The surface that this antibody Fv covers on its target, a bacterial toxin PIN domain, is mostly helical: a patch of nonpolar side chains bordered by lysines, glutamates and a few neutral polar residues.

Target sequence: MKYLLDTNICIYFLNQNEKIVNKINKTSAADLAVSIISLAELQFGAFNSQKIKNNSKKITAFQEALEIITLTPAITEKYASIKAELHKTGQPVDDFDLLIGATAIVYDLILVTNNQQHFARMKEVQLENWLE

Starting Fv: VH: DVQLQESGPSLVKPSQTLSLTCSVTGDSISRDEWSWIRKFPGNRLEYMGFVDEEGSTLYNPSLKSRISITRDTSKNQYYLDLNSVTTEDTATYYCANLKKAYWGQGTLVTVSA VL: DIVLTQSPATLSVTPGNSVSLSCRASQSIDMFLHWYQQKSHESPRLLIKYVFKLMSGIPSRFSGSGSGTDFTLSINSVETEDFGMYFCQQSSTDPTTFGGGTKLEIK

Predicted starting complex, target first:
Amino acid sequence: MKYLLDTNICIYFLNQNEKIVNKINKTSAADLAVSIISLAELQFGAFNSQKIKNNSKKITAFQEALEIITLTPAITEKYASIKAELHKTGQPVDDFDLLIGATAIVYDLILVTNNQQHFARMKEVQLENWLE
Amino acid sequence: DVQLQESGPSLVKPSQTLSLTCSVTGDSISRDEWSWIRKFPGNRLEYMGFVDEEGSTLYNPSLKSRISITRDTSKNQYYLDLNSVTTEDTATYYCANLKKAYWGQGTLVTVSA
Amino acid sequence: DIVLTQSPATLSVTPGNSVSLSCRASQSIDMFLHWYQQKSHESPRLLIKYVFKLMSGIPSRFSGSGSGTDFTLSINSVETEDFGMYFCQQSSTDPTTFGGGTKLEIK
Repeated sequence: MKYLLDTNICIYFLNQNEKIVNKINKTSAADLAVSIISLAELQFGAFNSQKIKNNSKKITAFQEALEIITLTPAITEKYASIKAELHKTGQPVDDFDLLIGATAIVYDLILVTNNQQHFARMKEVQLENWLE
Repeated sequence: DVQLQESGPSLVKPSQTLSLTCSVTGDSISRDEWSWIRKFPGNRLEYMGFVDEEGSTLYNPSLKSRISITRDTSKNQYYLDLNSVTTEDTATYYCANLKKAYWGQGTLVTVSA
Repeated sequence: DIVLTQSPATLSVTPGNSVSLSCRASQSIDMFLHWYQQKSHESPRLLIKYVFKLMSGIPSRFSGSGSGTDFTLSINSVETEDFGMYFCQQSSTDPTTFGGGTKLEIK
């Protein structure tokens, strides 16, 4: 595994964005992973949509096609450490972003995102933007 | 271990009904969708239809007036009946569960006078 | 019904070379495209599900790519056991349909 796709990148792929599809097609499937947190966000999007059955079917196929990384004690410890540091400096970050970033750090993965500002406060995270 | 086994006649005369049985061991046909697929002599695969966990069926529209798929959960078997066959129905017939990737070994059925 | 068009119909290759097999759908099937191998006198064997997911026990020289309407099965460094028929299958819209197949044969 080499790359962790954030939730927005997953959405771009599912909507057949040309840049993201091309990049994923040039990458070995064995090198791609998605956090269980991103899966939860995608599933929420499907249940909150106008076409629940259709969108849930797409999310199930996506889940079957890619490696899903679950939370571990190592990930939760990294998340908590970074959150405490950011809390002490008055720089709160969304918990889901912290968990996704912590997953990338613990597994030594490059986090693929188009929202680099969301992860900029997590200095240990390696970032790539496949839309640019 | 899950096994699917087709059984039935290897020779059927034109205008008759082709009847096949799929016997399943290692899993229950009362769950999931259980399908029939056939392969013609030119290596073309055709999906014929399924019976699901509620006993409901879906048939390929090209066959819907001639095809019947039924099941007997007490025997863990499901069946294909194809009515009014012609020589163009000559094929190897497979039973399968596509979601779980289970396939039978296939049985060649020849339709000939 | 969704028509899956496979090309080429026959592909001759020397072992050790790499090949790509094409499957084109008549309308978007998102990522609901699967690849099967069928050797003589055997049942179809699922190689790849949902475009990319290599099934357990399938050699890593097999890979899939594509989305929407255009899909590719790639075999890096073809081995003698790889010769046979290859089919794509869609599960996006009922009824499920199969492509016409590509025969991979020794050159």

All structures and outcomes here come from computer prediction, and none has been checked by experiment. Numbering runs sequentially along each chain, so it may differ from standard antibody schemes. Binder residues are marked VH or VL, and each variant is built on and compared with the template, the best design so far.

At the start, VL carries the interface. VL Met31 lies against target Phe13, Ala61 and Phe62, and VL Phe52 against Phe13 and Ile24. VL Phe32 and Tyr50 meet the target helix bearing Lys57, Ala61 and Glu64. Salt bridges join VL Asp30 to target Lys58 and VL Lys49 to target Glu64.

In the VL p.Met31Leu variant, the predicted interaction with the target is strengthened. Leucine touches the same target residues, Phe13, Ala61 and Phe62, and VL Tyr50 now reaches target Ala65. VL Ser28 and Asp30 lose their hydrogen bonds to target Gln16, and the salt bridge to Lys58 becomes a simple contact. Leucine is less flexible than methionine and may fit this nonpolar patch well enough to outweigh those losses. This variant becomes the template.

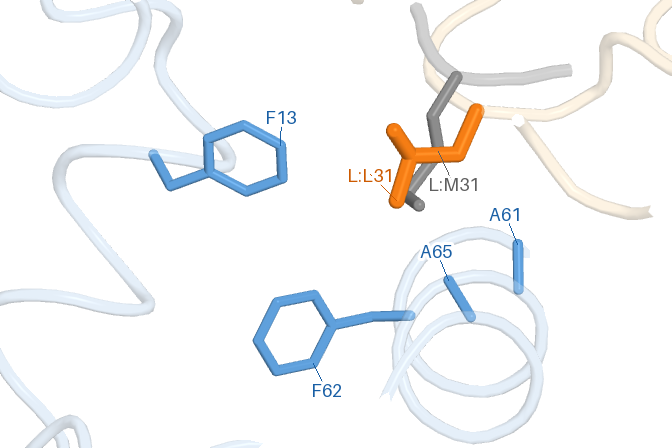
VL p.Met31Leu beside target Phe13, Ala61, Phe62 and Ala65, with the old side chain gray, the new one orange and the target blue. In every panel, a dashed line is a polar contact in that particular model; the text counts only contacts that most of the models share.

With VL p.Leu31Met, p.Lys49Leu and p.Tyr50Asn, computed affinity declines sharply relative to the template. The model cannot place the binder reliably, so only the former contacts can be examined. Methionine was workable in the starting design, which casts suspicion on the other replacements: they remove the charge paired with target Glu64 and the ring covering Ala61, Glu64 and Ala65.

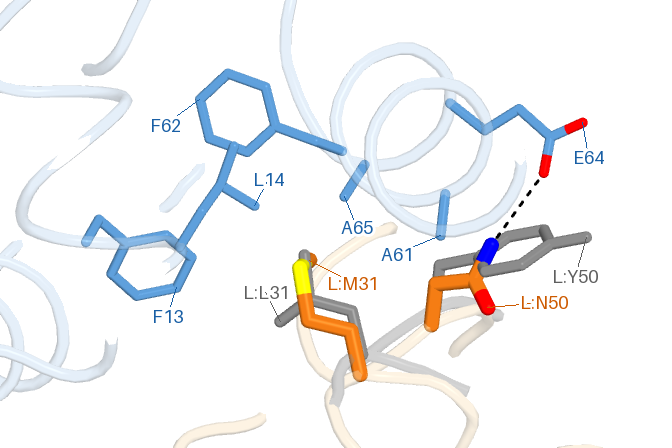
VL p.Leu31Met and p.Tyr50Asn near target Phe13, Ala61, Phe62 and Glu64.

For the variant combining VL p.Lys49Phe, p.Tyr50Asn and p.Ser92Phe, the interface is predicted to bind much worse. Again the binding position is uncertain. The same lysine and ring are gone, and a bulky group replaces the serine that made a backbone hydrogen bond with target Lys57. A small polar asparagine probably covers the target's alanines poorly, though its effect is not isolated.

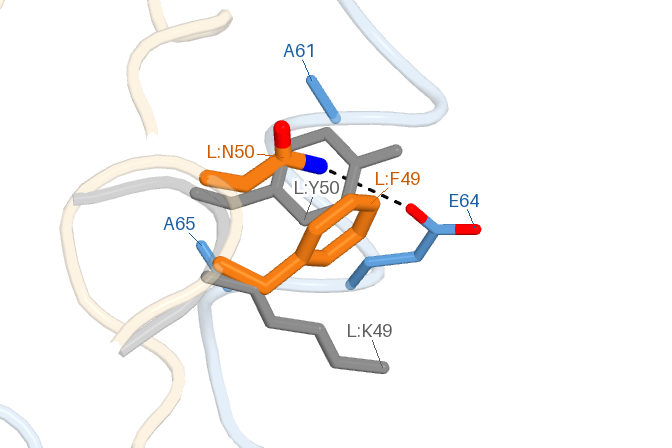
VL p.Tyr50Asn and p.Lys49Phe near target Ala61, Glu64 and Ala65.

In the variant with VL p.Leu31Asp, p.Tyr50Arg and p.Lys53His, the modelled interaction is greatly weakened. No dependable arrangement of the complex emerges. VL Lys53 only grazed the target, whereas VL Leu31 and Tyr50 lay against nonpolar surface. Burying charges there would mean stripping away their water, a plausible cost.

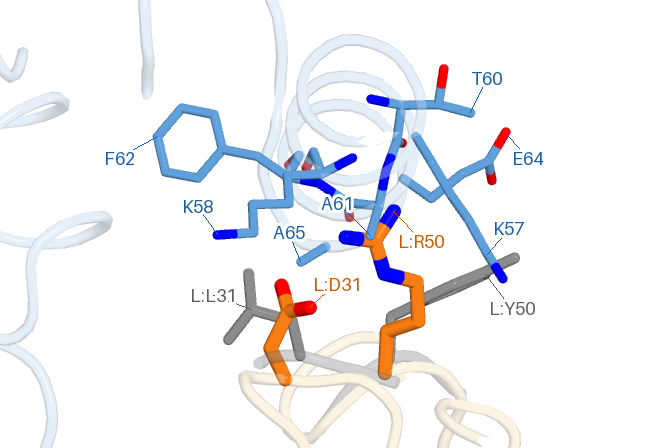
VL p.Leu31Asp and p.Tyr50Arg, overlaid on the template's pose, near target Ala61, Phe62, Glu64 and Ala65.

In silico, the affinity of the VL p.Leu31Ile variant declines relative to the template. Isoleucine keeps target Phe13 and Ala61 but no longer reaches Phe62, and the return of the salt bridge between VL Asp30 and target Lys58 does not compensate. Isoleucine branches closer to the backbone than leucine, so shape appears to matter here as well as hydrophobicity. Leucine stays.

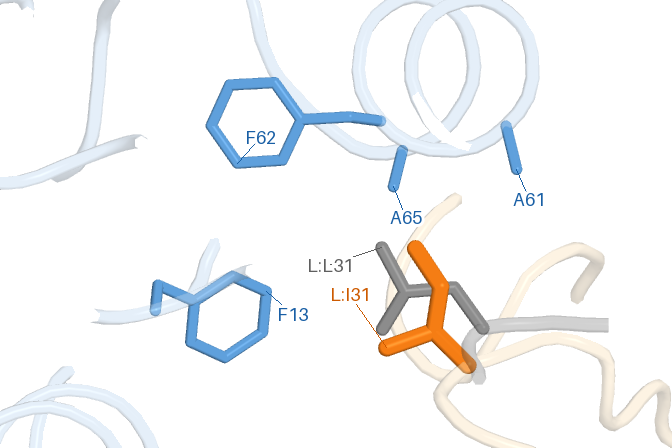
VL p.Leu31Ile beside target Phe13, Ala61, Phe62 and Ala65.

With VL p.Phe32Trp, p.Lys53Arg and p.Leu54Pro, the interface is expected to bind better. The larger tryptophan ring keeps target Lys57 and Ala61 and adds Thr60. Arginine turns a glancing contact into a hydrogen bond with the backbone of target Leu66, while VL position 54 has no lasting target contact before or after. VL Lys49 loses its salt bridge to target Glu64. The wider ring and the new bond may both help, but their shares are unknown. All three replacements enter the template.

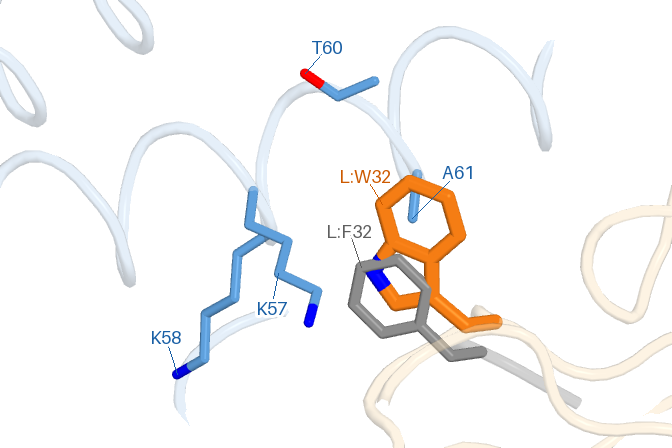
VL p.Phe32Trp beside target Lys57, Lys58, Thr60 and Ala61.

In the variant with VH p.Asp32Gly, VL p.Tyr50Phe and VL p.Ser92Leu, the computed interaction is strengthened. Phenylalanine covers target Ala61, Glu64 and Ala65 as tyrosine did, suggesting that the hydroxyl is dispensable. VL Leu92 gives up the backbone hydrogen bond with target Lys57 and only brushes that residue, but VL Trp32 now donates a hydrogen bond to the Lys57 backbone. VH position 32 makes no persistent target contact in either form. No single replacement can claim the gain, and all three are carried forward.

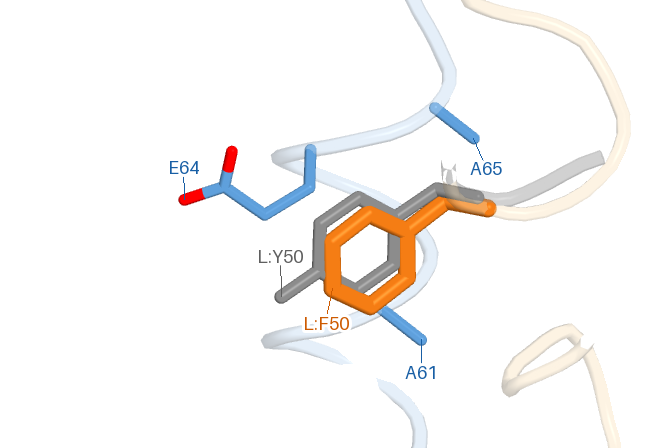
VL p.Tyr50Phe beside target Ala61, Glu64 and Ala65.

With VL p.Leu31Asp, p.Phe50Tyr and p.Phe52Tyr, predicted affinity falls far below the template's. The model settles on no trustworthy complex. Tyrosine at VL 50 worked earlier, so the likelier problems are the charge facing target Phe13 and Phe62, or the hydroxyl added to VL Phe52, which in this template rests against target Phe13 and Ala29.

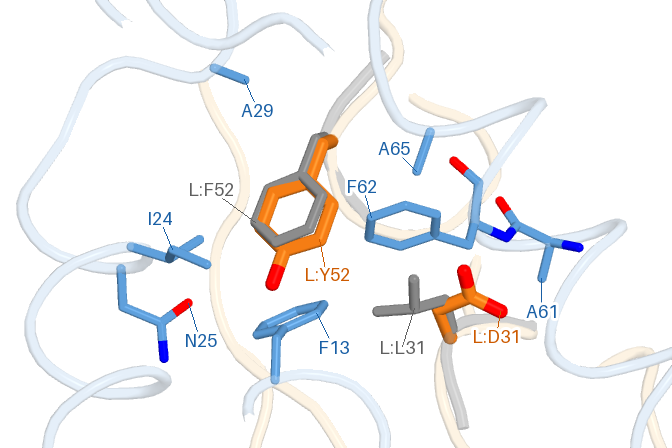
VL p.Leu31Asp and p.Phe52Tyr, overlaid on the template's pose, near target Phe13, Ala29, Ala61 and Phe62.

For the VL p.Asp30Gly variant, the interface is predicted to bind much worse. The binder's placement becomes uncertain, although the aspartate simply rested against target Lys58. That modest contact does not fully explain so large an effect. Glycine removes a negative charge beside the lysine and may also loosen CDR-L1, the loop that presents VL Leu31 and Trp32.

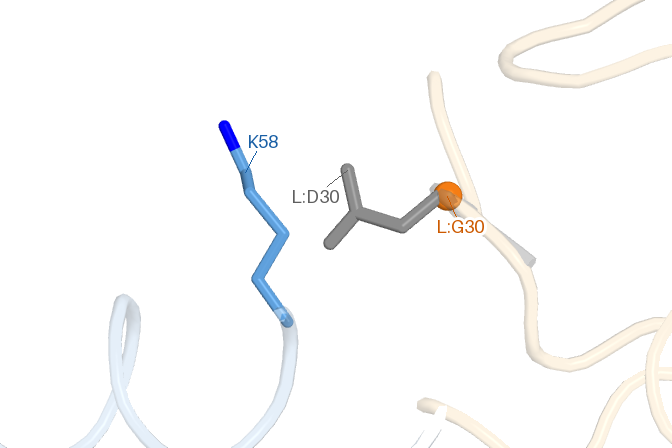
VL p.Asp30Gly, overlaid on the template's pose, near target Lys58.

In the VL p.Arg53Ile variant, the modelled interaction is greatly weakened. In the template, arginine bonds to the backbone of target Leu66 and also forms a salt bridge with Glu67. Isoleucine can do neither, and the binder shifts, bringing this residue against target Phe13 and Ala29. VL Leu31 loses target Ala61 and Phe62, and VL Trp32 loses its hydrogen bond. New contacts with target Val21, Lys58 and Ala65 do not make up for this, suggesting that arginine holds the binder in register.

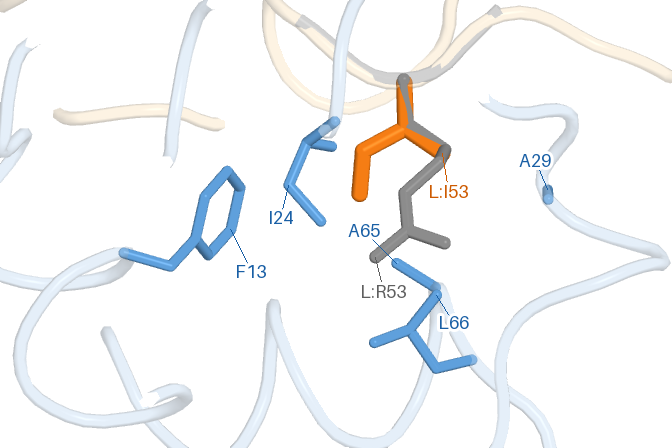
VL p.Arg53Ile, with the template overlaid on the variant's pose, near target Phe13, Ile24, Ala29, Ala65 and Leu66.

In silico, the affinity of the VH p.Arg31Ser variant is about on par with the template. Neither side chain stays in contact with the target, which probably explains why size and charge matter little here. The template keeps arginine.

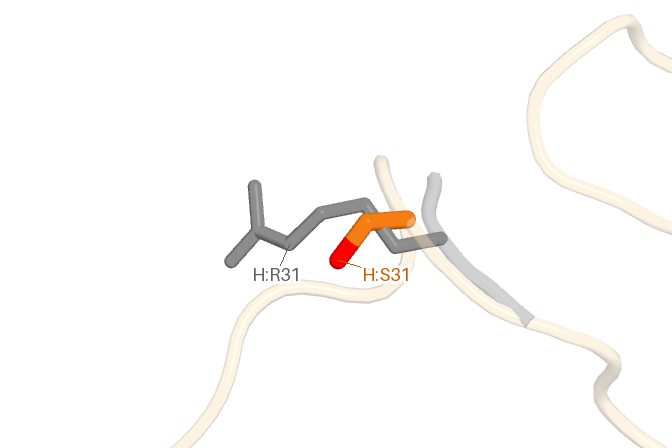
VH p.Arg31Ser, with no target residue near enough to draw.

For the VL p.Asp30Asn variant, the interface is expected to bind worse. Asparagine still lies against target Lys58, and VL Leu92 moves into fuller contact with target Lys57. Since the side chain keeps roughly its shape, the loss suggests that aspartate's charge helps even without a defined salt bridge. The drop is smaller than with glycine, so the side chain's bulk or its restraint on the loop may count too. Aspartate stays.

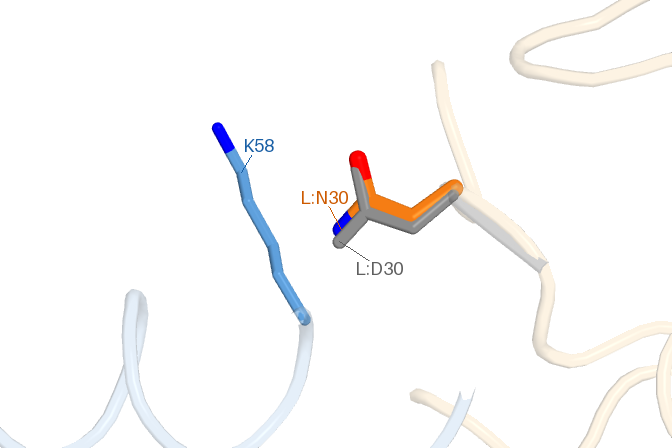
VL p.Asp30Asn beside target Lys58.

In the variant with VL p.Phe50Leu, p.Phe52Trp and p.Leu92Val, the predicted interaction is greatly weakened. No reliable bound position is found. VL Leu92 had little contact to lose, but leucine at VL 50 removes the flat ring over the target helix, and tryptophan may crowd target Phe13 and Ala29. These possibilities cannot be separated.

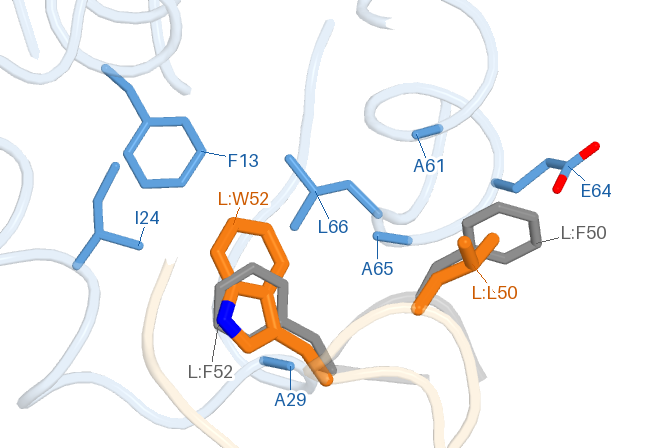
VL p.Phe52Trp and p.Phe50Leu near target Phe13, Ala29, Ala61, Glu64 and Ala65.

With VL p.Leu31Val, p.Phe50Tyr and p.Phe52Tyr, computed affinity drops far below the template's. The geometry of the complex is again unresolved. Valine is shorter than leucine and branches like isoleucine, so it may fall short of target Phe62. The same pair of tyrosines appeared in an earlier large loss, however, and may contribute.

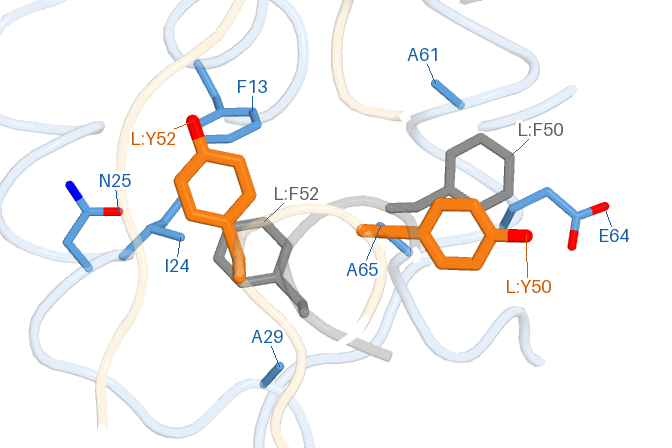
VL p.Phe52Tyr and p.Phe50Tyr near target Phe13, Ala29, Ala61, Glu64 and Ala65.

The best design overall carries VH p.Asp32Gly with VL p.Met31Leu, p.Phe32Trp, p.Tyr50Phe, p.Lys53Arg, p.Leu54Pro and p.Ser92Leu. It is predicted to bind far better than the starting Fv, with a confidently modelled interface.

Final Fv: VH: DVQLQESGPSLVKPSQTLSLTCSVTGDSISRGEWSWIRKFPGNRLEYMGFVDEEGSTLYNPSLKSRISITRDTSKNQYYLDLNSVTTEDTATYYCANLKKAYWGQGTLVTVSA VL: DIVLTQSPATLSVTPGNSVSLSCRASQSIDLWLHWYQQKSHESPRLLIKFVFRPMSGIPSRFSGSGSGTDFTLSINSVETEDFGMYFCQQSLTDPTTFGGGTKLEIK

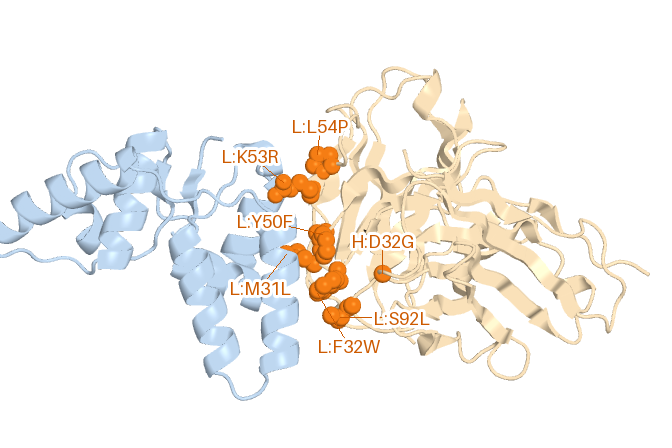
The final complex, with the target pale blue, the binder pale orange and side chains that differ from the start as orange spheres.

For this target, the predictions favor a nonpolar center supplied by VL, with polar anchors around it. Leucine at VL 31 suits target Phe13, Ala61 and Phe62 better than methionine or isoleucine. Tryptophan at VL 32 and phenylalanines at VL 50 and 52 cover the surrounding surface, although these positions were changed only in combinations. At the rim, the predictions favor aspartate at VL 30 beside target Lys58, and arginine at VL 53 for the Leu66 backbone and Glu67. VL framework residues Ser65, Gly66 and Ser67 add contacts around target Asn25, Phe13 and Gln16, but remain untested.

The predictions argue most directly against removing either rim charge or placing isoleucine at VL 31. Less directly, they discourage charged residues in the nonpolar center, loss of the ring at VL 50, and larger rings at VL 52.